# Antibody Fv variants against a bacterial MbtH domain protein

Target, MbtH domain protein: MNNPFDNESGEFVVLINDEGQHSLWPTFRETPKGWRIAFGEGGRSRAECLGYIEQAWTDIRPLSLRA

Starting Fv, with the heavy chain (HC) and light chain (LC) each numbered sequentially: VH: QVQLVQSGAEVKKPGSSVKVSCKASGGTFSDLDISWVRQAPGQGLEWMGGIILDLDVTNYAQKFQGRVTITADESTSTAYMELSSLRSEDTAVYYCARLPGIDIDDPIDVWGQGTTVTVSS VL: QSVLTQPPSVSEAPRQRVTISCSGSSSNIGRYYFNWYQQLPGKAPKLLIYYNNKRASGVSDRFSGSKSGTSASLAISGLQSEDEADYYCAAQDLITFRWVFGGGTQLTVL

The two are predicted to dock like this:
């Protein structure tokens, strides 16, 4: 498997940054600085993580621009 | 300080393949994510794909999936990009680069000098 | 995922301010974060802005980046003749981690 970010059988978490952006992140890679786990601690399926993002990130505008 | 040095210019016929090398020095090779970006004459930059070196994981642009292969040799600190089934529109300068990712503390930007590939009949 | 759109060219007088836009053609563009690159003739690209709005080391504070909904902007104030170059936005998709570059903008300082 050459594209782990597309791997439907892989384990992922959902990360979030201070701007409210969400990222799908494979569990085999360290969480990058500036991001924290928002969902899927310990690993979840790609579909579960994408479902969380779809529900949680309903306004894609950066938080710094919503005022 | 990381430097990326690429192999020399190539002239190729349509239907053949080209393999461009990218040697890293002045840093820790396995800590790099290496991308390949090309630029046709008078045109813009086009990302082809990349490799996460410490995991040996590749990610390709959809346009190039099936034609491009990116590999690395840790023992020589060298990454490679091979593009097959060359056409005249593949004539371009090919860059290897380290692009800053989503880590807020990792602003490292390094580009190789570019490798001109000319595809002519 | 759609191509990032930049104006093909912009021009402005010395000492003035110019803004270069970079907009997505898809509702998912907000899932990106942006870098901006300067490319002088015959040279490799050079990073100006990373992580949407952070200046790279050694880059003048005349350069600033911002992101708004489905678009990003590079602003250059106090224009100088050495700012004549091509400018590219680049975005990384936060789901697939694939990169896309905008078509580039040629800046002329008149």

All structures and binding outcomes here were predicted from models of the interface, not measured.

## HC Ile104Gln

HC Ile104Gln left predicted affinity about level with the starting design, which remained the reference. In CDR-H3, isoleucine had packed against target Lys33 and Gly34 and shared a backbone hydrogen bond with Lys33. Glutamine kept that bond and the Gly34 contact, trading the Lys33 packing for a hydrogen bond to the Gly34 backbone. The exchange appeared roughly even.

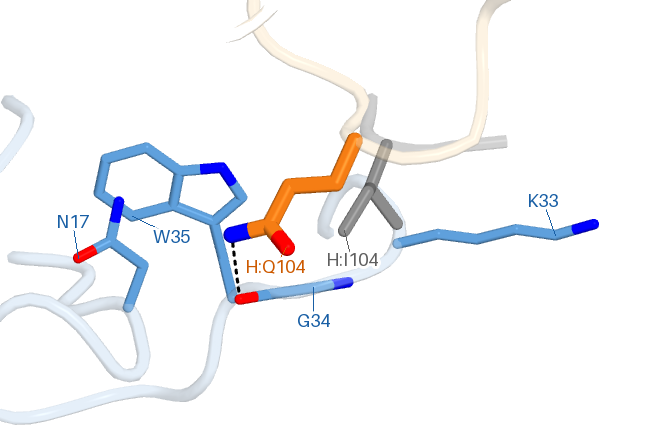
HC Ile104Gln near target Lys33, Gly34 and Trp35, with the old side chain gray, the new one orange and target residues blue. Throughout, dashed lines are the polar contacts of just the one model drawn; the text counts only contacts that most of the models share.

## LC Leu94Arg

LC Leu94Arg was predicted to destabilize the complex and was dropped. This CDR-L3 leucine packed against target Gln21, Ser23 and Trp35, while its backbone hydrogen-bonded to Ser23 and the Leu24 backbone. The variant could not be placed reliably on the target. A long, charged side chain may have fitted poorly so close to the target strand.

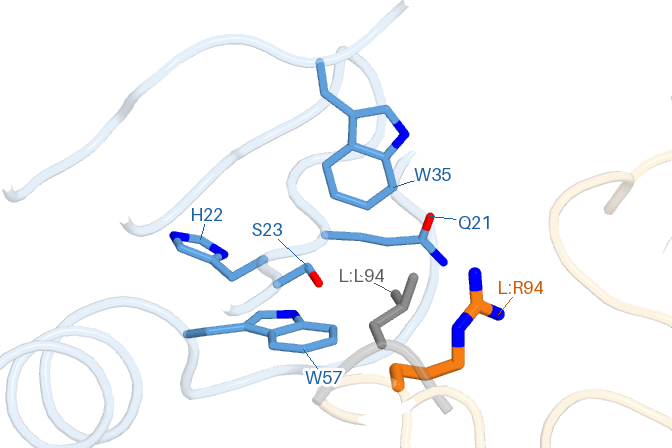
LC Leu94Arg beside target Gln21, Ser23 and Trp35.

## HC Leu55Met + LC Thr96Ala

The pair HC Leu55Met + LC Thr96Ala was inferior by the score and was not kept. HC Leu55, in CDR-H2, had rested against target Phe28 and Arg29, whereas LC Thr96 only grazed target Phe5 and Asp6. No dependable binding mode emerged, so the loss could not be assigned to either the more flexible methionine or the smaller alanine.

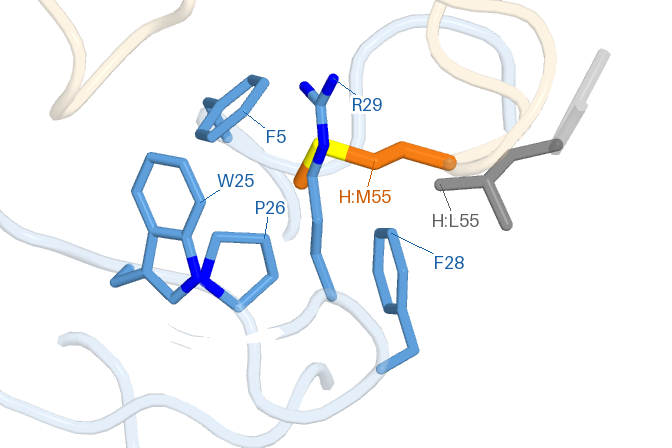
HC Leu55Met near target Phe28 and Arg29, with the variant laid onto the earlier design's pose.

## LC Leu94Tyr

With LC Leu94Tyr, predicted affinity fell, and leucine stayed. As with arginine, the model gave no trustworthy placement. Tyrosine offered plenty of nonpolar surface, but its rigid ring may not have fitted the space among target Gln21, Ser23 and Trp35 without disturbing the nearby backbone hydrogen bonds.

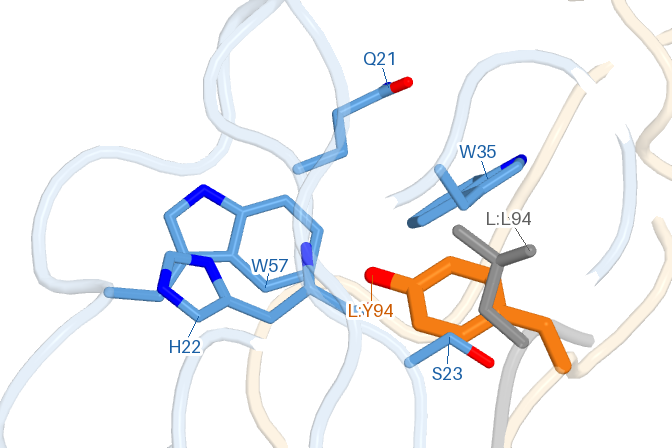
LC Leu94Tyr beside target Gln21, Ser23 and Trp35.

## LC Tyr33Ile

LC Tyr33Ile was predicted to stabilize the complex and became the reference. The CDR-L1 tyrosine had only brushed target Gln21, and isoleucine made similarly faint contact with target Asn17, Gln21 and Trp35. Such light contacts did not explain the gain, although a smaller side chain may have let the surrounding loops sit more comfortably.

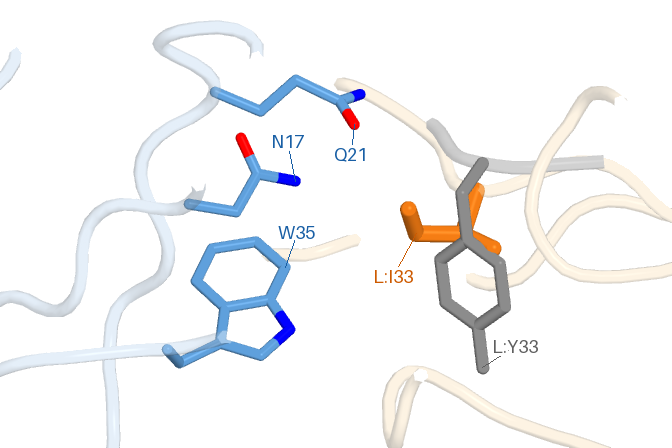
LC Tyr33Ile near target Asn17, Gln21 and Trp35.

## LC Ile29Val + Leu94Ser

The LC Ile29Val + Leu94Ser variant was expected to be a much weaker binder and was discarded. Its position on the target was uncertain. Ile29 in CDR-L1 had made no lasting target contact, while serine removed most of the side chain that Leu94 laid against target Gln21, Ser23 and Trp35. That made serine the likelier cause, though valine could have altered the loop's internal packing.

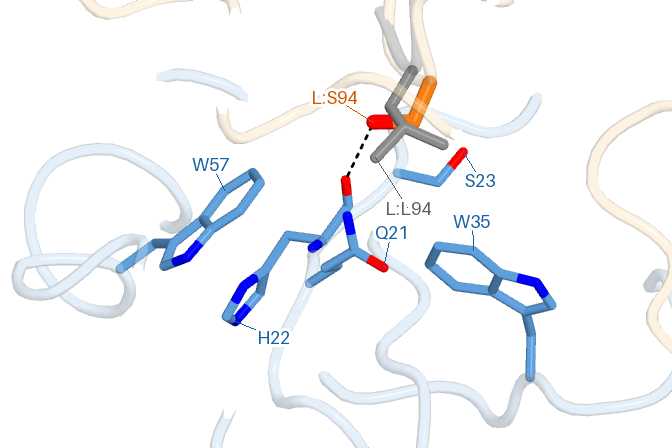
LC Leu94Ser beside target Gln21, Ser23 and Trp35.

## HC Ile102Thr

Predicted affinity fell with HC Ile102Thr, so the reference stood. This CDR-H3 isoleucine packed against target Trp25, Pro32 and Trp35. Threonine retained the first two contacts and the backbone hydrogen bond to Trp35, but no longer packed against that tryptophan. A shorter, more polar side chain probably covered this hydrophobic patch less well.

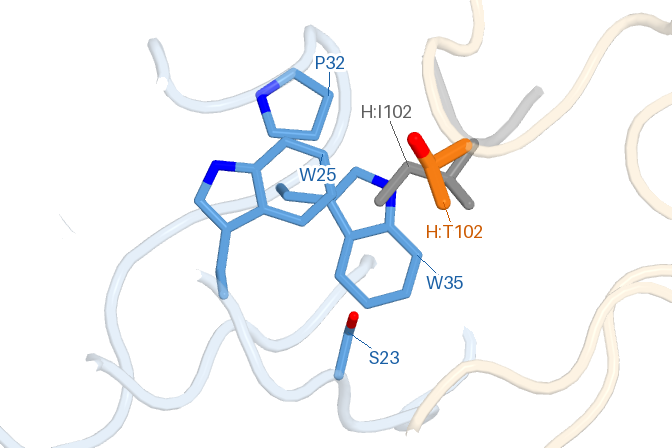
HC Ile102Thr among target Trp25, Pro32 and Trp35.

## LC Leu94Phe + Arg98Lys

LC Leu94Phe + Arg98Lys was far inferior by the score and was set aside. Both CDR-L3 positions had engaged the target, Leu94 along the strand around Ser23 and Arg98 through a salt bridge to Asp6. The complex could not be modeled with confidence. Phenylalanine added ring bulk, and lysine kept the charge with a different reach and geometry, so either may have contributed.

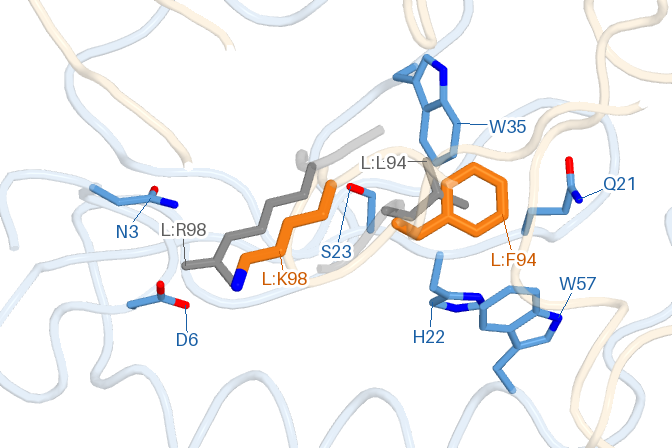
LC Leu94Phe + Arg98Lys with target Asp6, Gln21, Ser23 and Trp35.

## LC Arg98Ser

LC Arg98Ser was expected to be a weaker binder, and arginine was retained. Short, neutral serine lost the salt bridge to target Asp6 and made no persistent contact in its place. Elsewhere, HC Ile52 and Leu55 stopped packing against target Arg29, and LC Ile95 lost target Leu50. The charge pair may therefore have helped position the whole Fv.

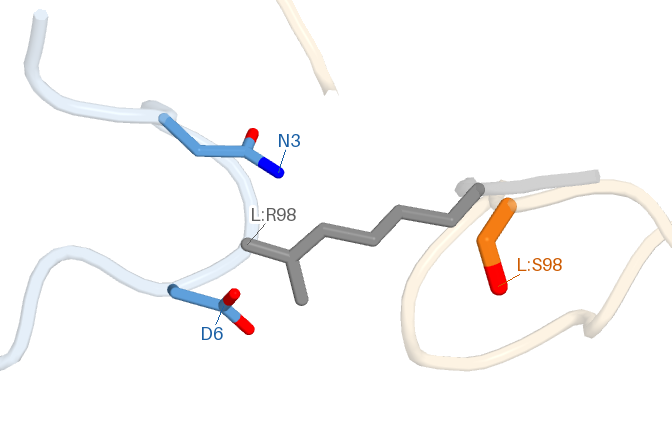
LC Arg98Ser near target Asn3 and Asp6.

## HC Asp103Glu + LC Leu94Thr

Together, HC Asp103Glu + LC Leu94Thr were predicted to destabilize the complex severely, and neither was kept. HC Asp103 in CDR-H3 had packed against target Pro32 and Lys33 and hydrogen-bonded to the Lys33 backbone. Glutamate lengthened that side chain, while threonine shortened LC Leu94 and made it polar. With no credible pose, the effects could not be separated, though the result matched the other Leu94 replacements.

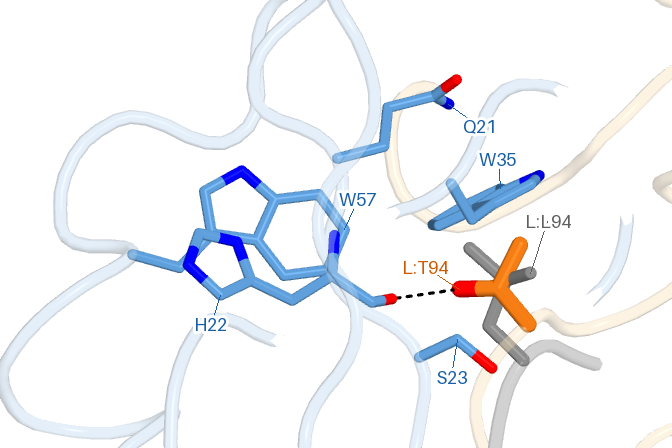
LC Leu94Thr beside target Gln21, Ser23 and Trp35.

## LC Ile95Leu

LC Ile95Leu lowered predicted affinity and was not carried forward. The CDR-L3 isoleucine touched both target Leu24, on a strand, and target Leu50, on a helix, whereas leucine reached only Leu50. Because the two side chains are isomers, the difference probably lay in shape, with branching close to the backbone suiting this spot.

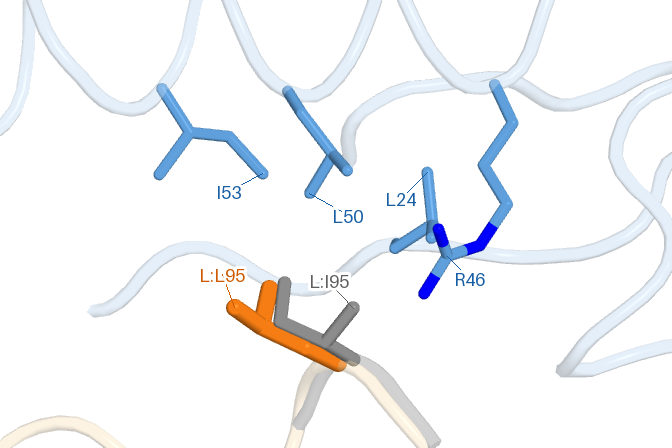
LC Ile95Leu near target Leu24, Leu50 and Ile53.

## LC Arg31Leu + Phe97Arg

By the score, LC Arg31Leu + Phe97Arg was inferior, leaving the reference unchanged. In CDR-L1, leucine packed against target Trp57, which Arg31 only skimmed in the reference. In CDR-L3, Arg97 kept phenylalanine's contacts with target Phe5 and Trp25 and added hydrogen bonds to Ser23 and the Leu24 backbone. HC Ile52 lost contact with target Phe5. The cost of burying a charge among aromatic rings may have outweighed the new bonds, but neither mutation was tested alone.

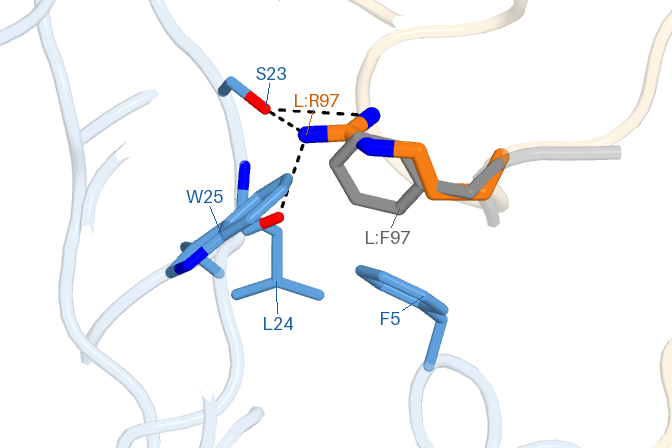
LC Phe97Arg among target Phe5, Ser23, Leu24 and Trp25.

## LC Arg31Lys + Gln92Leu

LC Arg31Lys + Gln92Leu was about equal to the reference by the score and did not replace it. Lysine lay more closely against target Trp57 than arginine had, while position 92 in CDR-L3 made no steady target contact with either residue. The LC Thr96 backbone gained a hydrogen bond to target Asn3, and HC Ile52 lost its packing against target Phe5. These shifts may have offset each other.

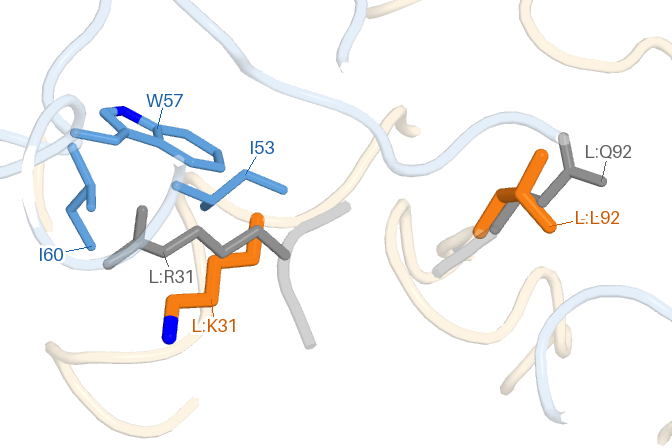
LC Arg31Lys + Gln92Leu with target Ile53, Trp57 and Ile60.

## HC Ile102Phe + LC Arg31Lys

The combination HC Ile102Phe + LC Arg31Lys was expected to bind more weakly and was dropped. Phenylalanine preserved isoleucine's contacts with target Trp25, Pro32 and Trp35 and also reached Ser23. LC Lys31 and Leu94 both packed against target Trp57, but HC Asp103 lost target Pro32. Since Lys31 had appeared in a neutral variant, crowding by the ring was the more plausible, though unproven, explanation.

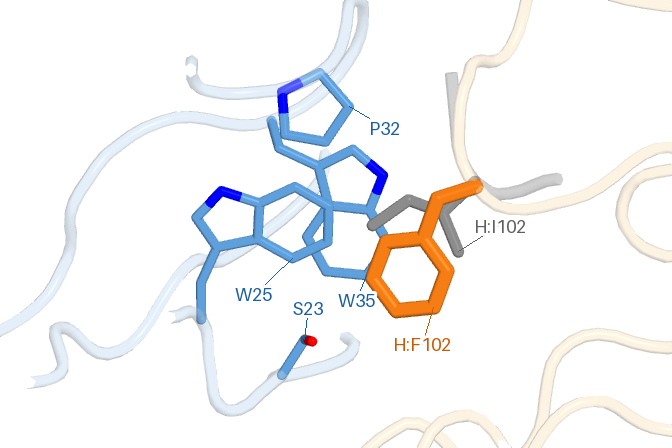
HC Ile102Phe among target Ser23, Trp25, Pro32 and Trp35.

## LC Tyr51Thr + Leu94Ser

Predicted affinity fell sharply with LC Tyr51Thr + Leu94Ser, and the reference was retained. Tyr51 in CDR-L2 had hydrogen-bonded to target Asn17 and Trp35, a reach that threonine was unlikely to match. Serine again stripped away most of the Leu94 side chain. No reliable pose was found. Both mutations removed groups that met target Trp35, but their separate shares were unknown.

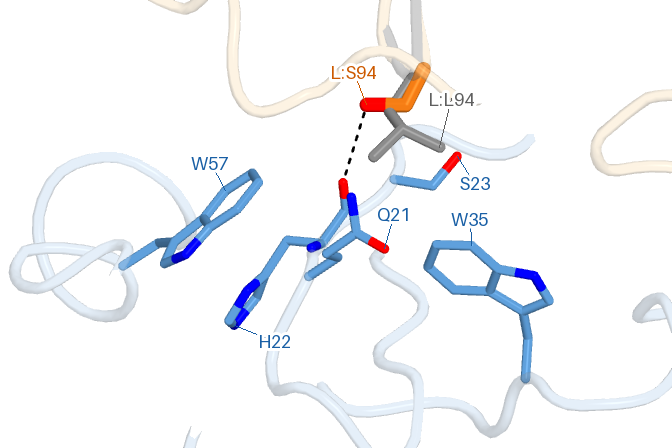
LC Leu94Ser with target Gln21, Ser23 and Trp35.

## LC Gly30Met

LC Gly30Met was expected to be a stronger binder and became the reference, joining LC Tyr33Ile. The CDR-L1 glycine had made no sustained target contact. Methionine packed against target Gly20 and Gln21, and its backbone hydrogen-bonded to Gln21. LC Asn28 also gained packing against target Trp57, and LC Asn52 a hydrogen bond to target Glu19. The added side chain probably filled unused space and extended the interface.

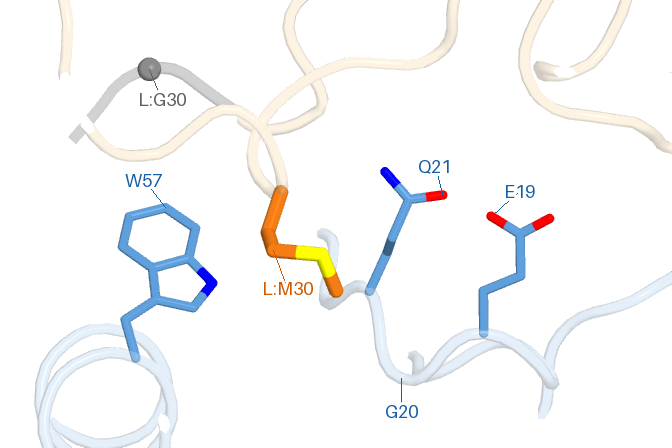
LC Gly30Met near target Glu19, Gly20 and Gln21, with the old binder laid onto the new pose.

## HC Ile102Met + LC Phe97Tyr

With HC Ile102Met + LC Phe97Tyr, predicted affinity rose, and both mutations entered the reference. Methionine kept the packing against target Trp25, Pro32 and Trp35 and the backbone hydrogen bond to Trp35. Tyrosine held on to target Phe5 and Trp25 while adding packing and a hydrogen bond with Arg29. HC Ile52 lost target Phe5, and HC Asp103 lost its bond to the target Lys33 backbone. The tyrosine hydroxyl offered the most visible explanation, but methionine's flexibility may also have helped.

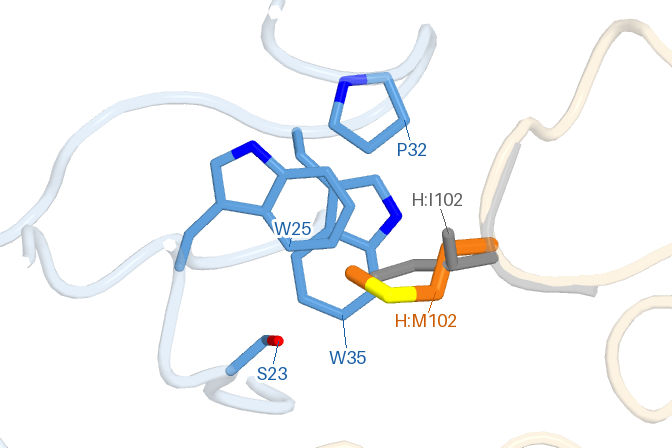
HC Ile102Met among target Trp25, Pro32 and Trp35.

## HC Leu53Pro + LC Gln92Leu

HC Leu53Pro + LC Gln92Leu was superior by the score and was adopted. Neither position made steady target contact before or after. However, HC Val57 shifted its packing from target Met1 to Phe28, and HC Thr58 hydrogen-bonded to target Asn2. Target Asn3 exchanged a hydrogen bond with HC Asn59 for one with the HC Tyr60 backbone. Proline may have reshaped CDR-H2, especially as LC Leu92 had earlier appeared in a neutral variant, but its effect was not isolated.

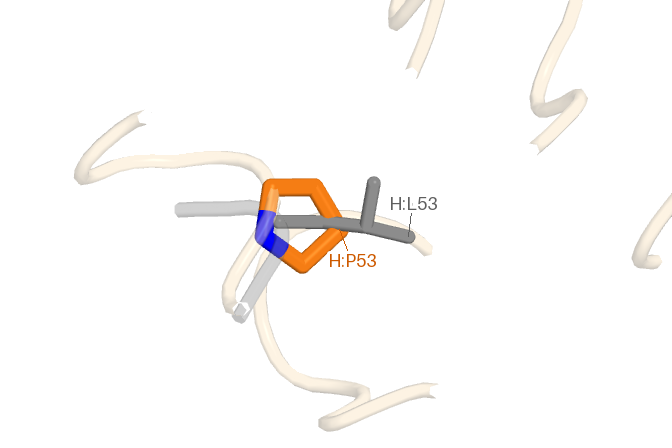
HC Leu53Pro, with no target residue close enough to be drawn.

## Final design

The best design carried HC Leu53Pro + Ile102Met and LC Gly30Met + Tyr33Ile + Gln92Leu + Phe97Tyr. It was expected to be a far stronger binder than the starting Fv, and its interface was modeled with confidence.

Final sequence: VH: QVQLVQSGAEVKKPGSSVKVSCKASGGTFSDLDISWVRQAPGQGLEWMGGIIPDLDVTNYAQKFQGRVTITADESTSTAYMELSSLRSEDTAVYYCARLPGMDIDDPIDVWGQGTTVTVSS VL: QSVLTQPPSVSEAPRQRVTISCSGSSSNIMRYIFNWYQQLPGKAPKLLIYYNNKRASGVSDRFSGSKSGTSASLAISGLQSEDEADYYCAALDLITYRWVFGGGTQLTVL

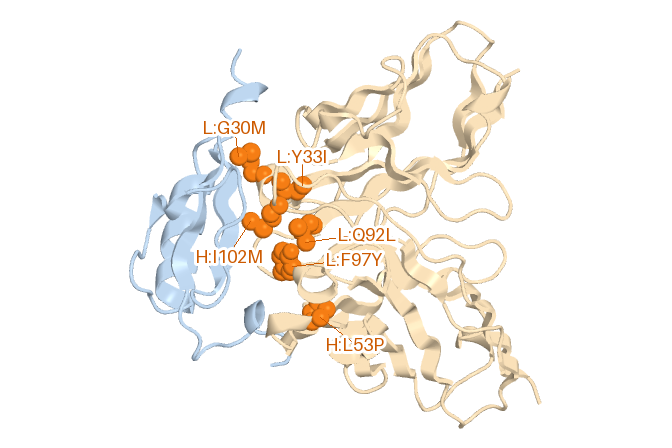
The whole final complex, with the target pale blue, the binder pale orange and side chains that differ from the start as orange spheres.

## What the predictions favored

The predictions favored closely fitted nonpolar side chains around the target's Gln21–Trp25 strand and Trp35. Leucine was preferred at LC 94, where every variant with a replacement fared worse, whether that residue was charged, aromatic or small and polar. LC 95 suited isoleucine, which in the final model touched target Leu24, Leu50, Ile53 and Trp57. HC 102 suited isoleucine or methionine against target Trp25, Pro32 and Trp35. LC 97 suited an aromatic ring against target Phe5 and Trp25, with tyrosine also reaching Arg29.

Polar contacts surrounded this core. LC Arg98 paired with target Asp6, HC Asp33 paired with target Arg29, and LC Tyr51 hydrogen-bonded to target Asn17 and Trp35. Of these, only Arg98 was tested alone. Backbone bonds tied HC 104 to target Lys33 and CDR-H2 to the target's N-terminus.

Gains came with methionine at LC 30 against target Gly20 and Gln21, isoleucine at LC 33, and paired changes that either preserved the core contacts or lay outside the interface. The predictions argued against replacing LC Leu94, changing the branching at LC 95, removing the charge at LC 98 or putting threonine at HC 102. Less directly, they disfavored arginine at LC 97 and phenylalanine at HC 102, whose variants ranked lower despite making additional contacts.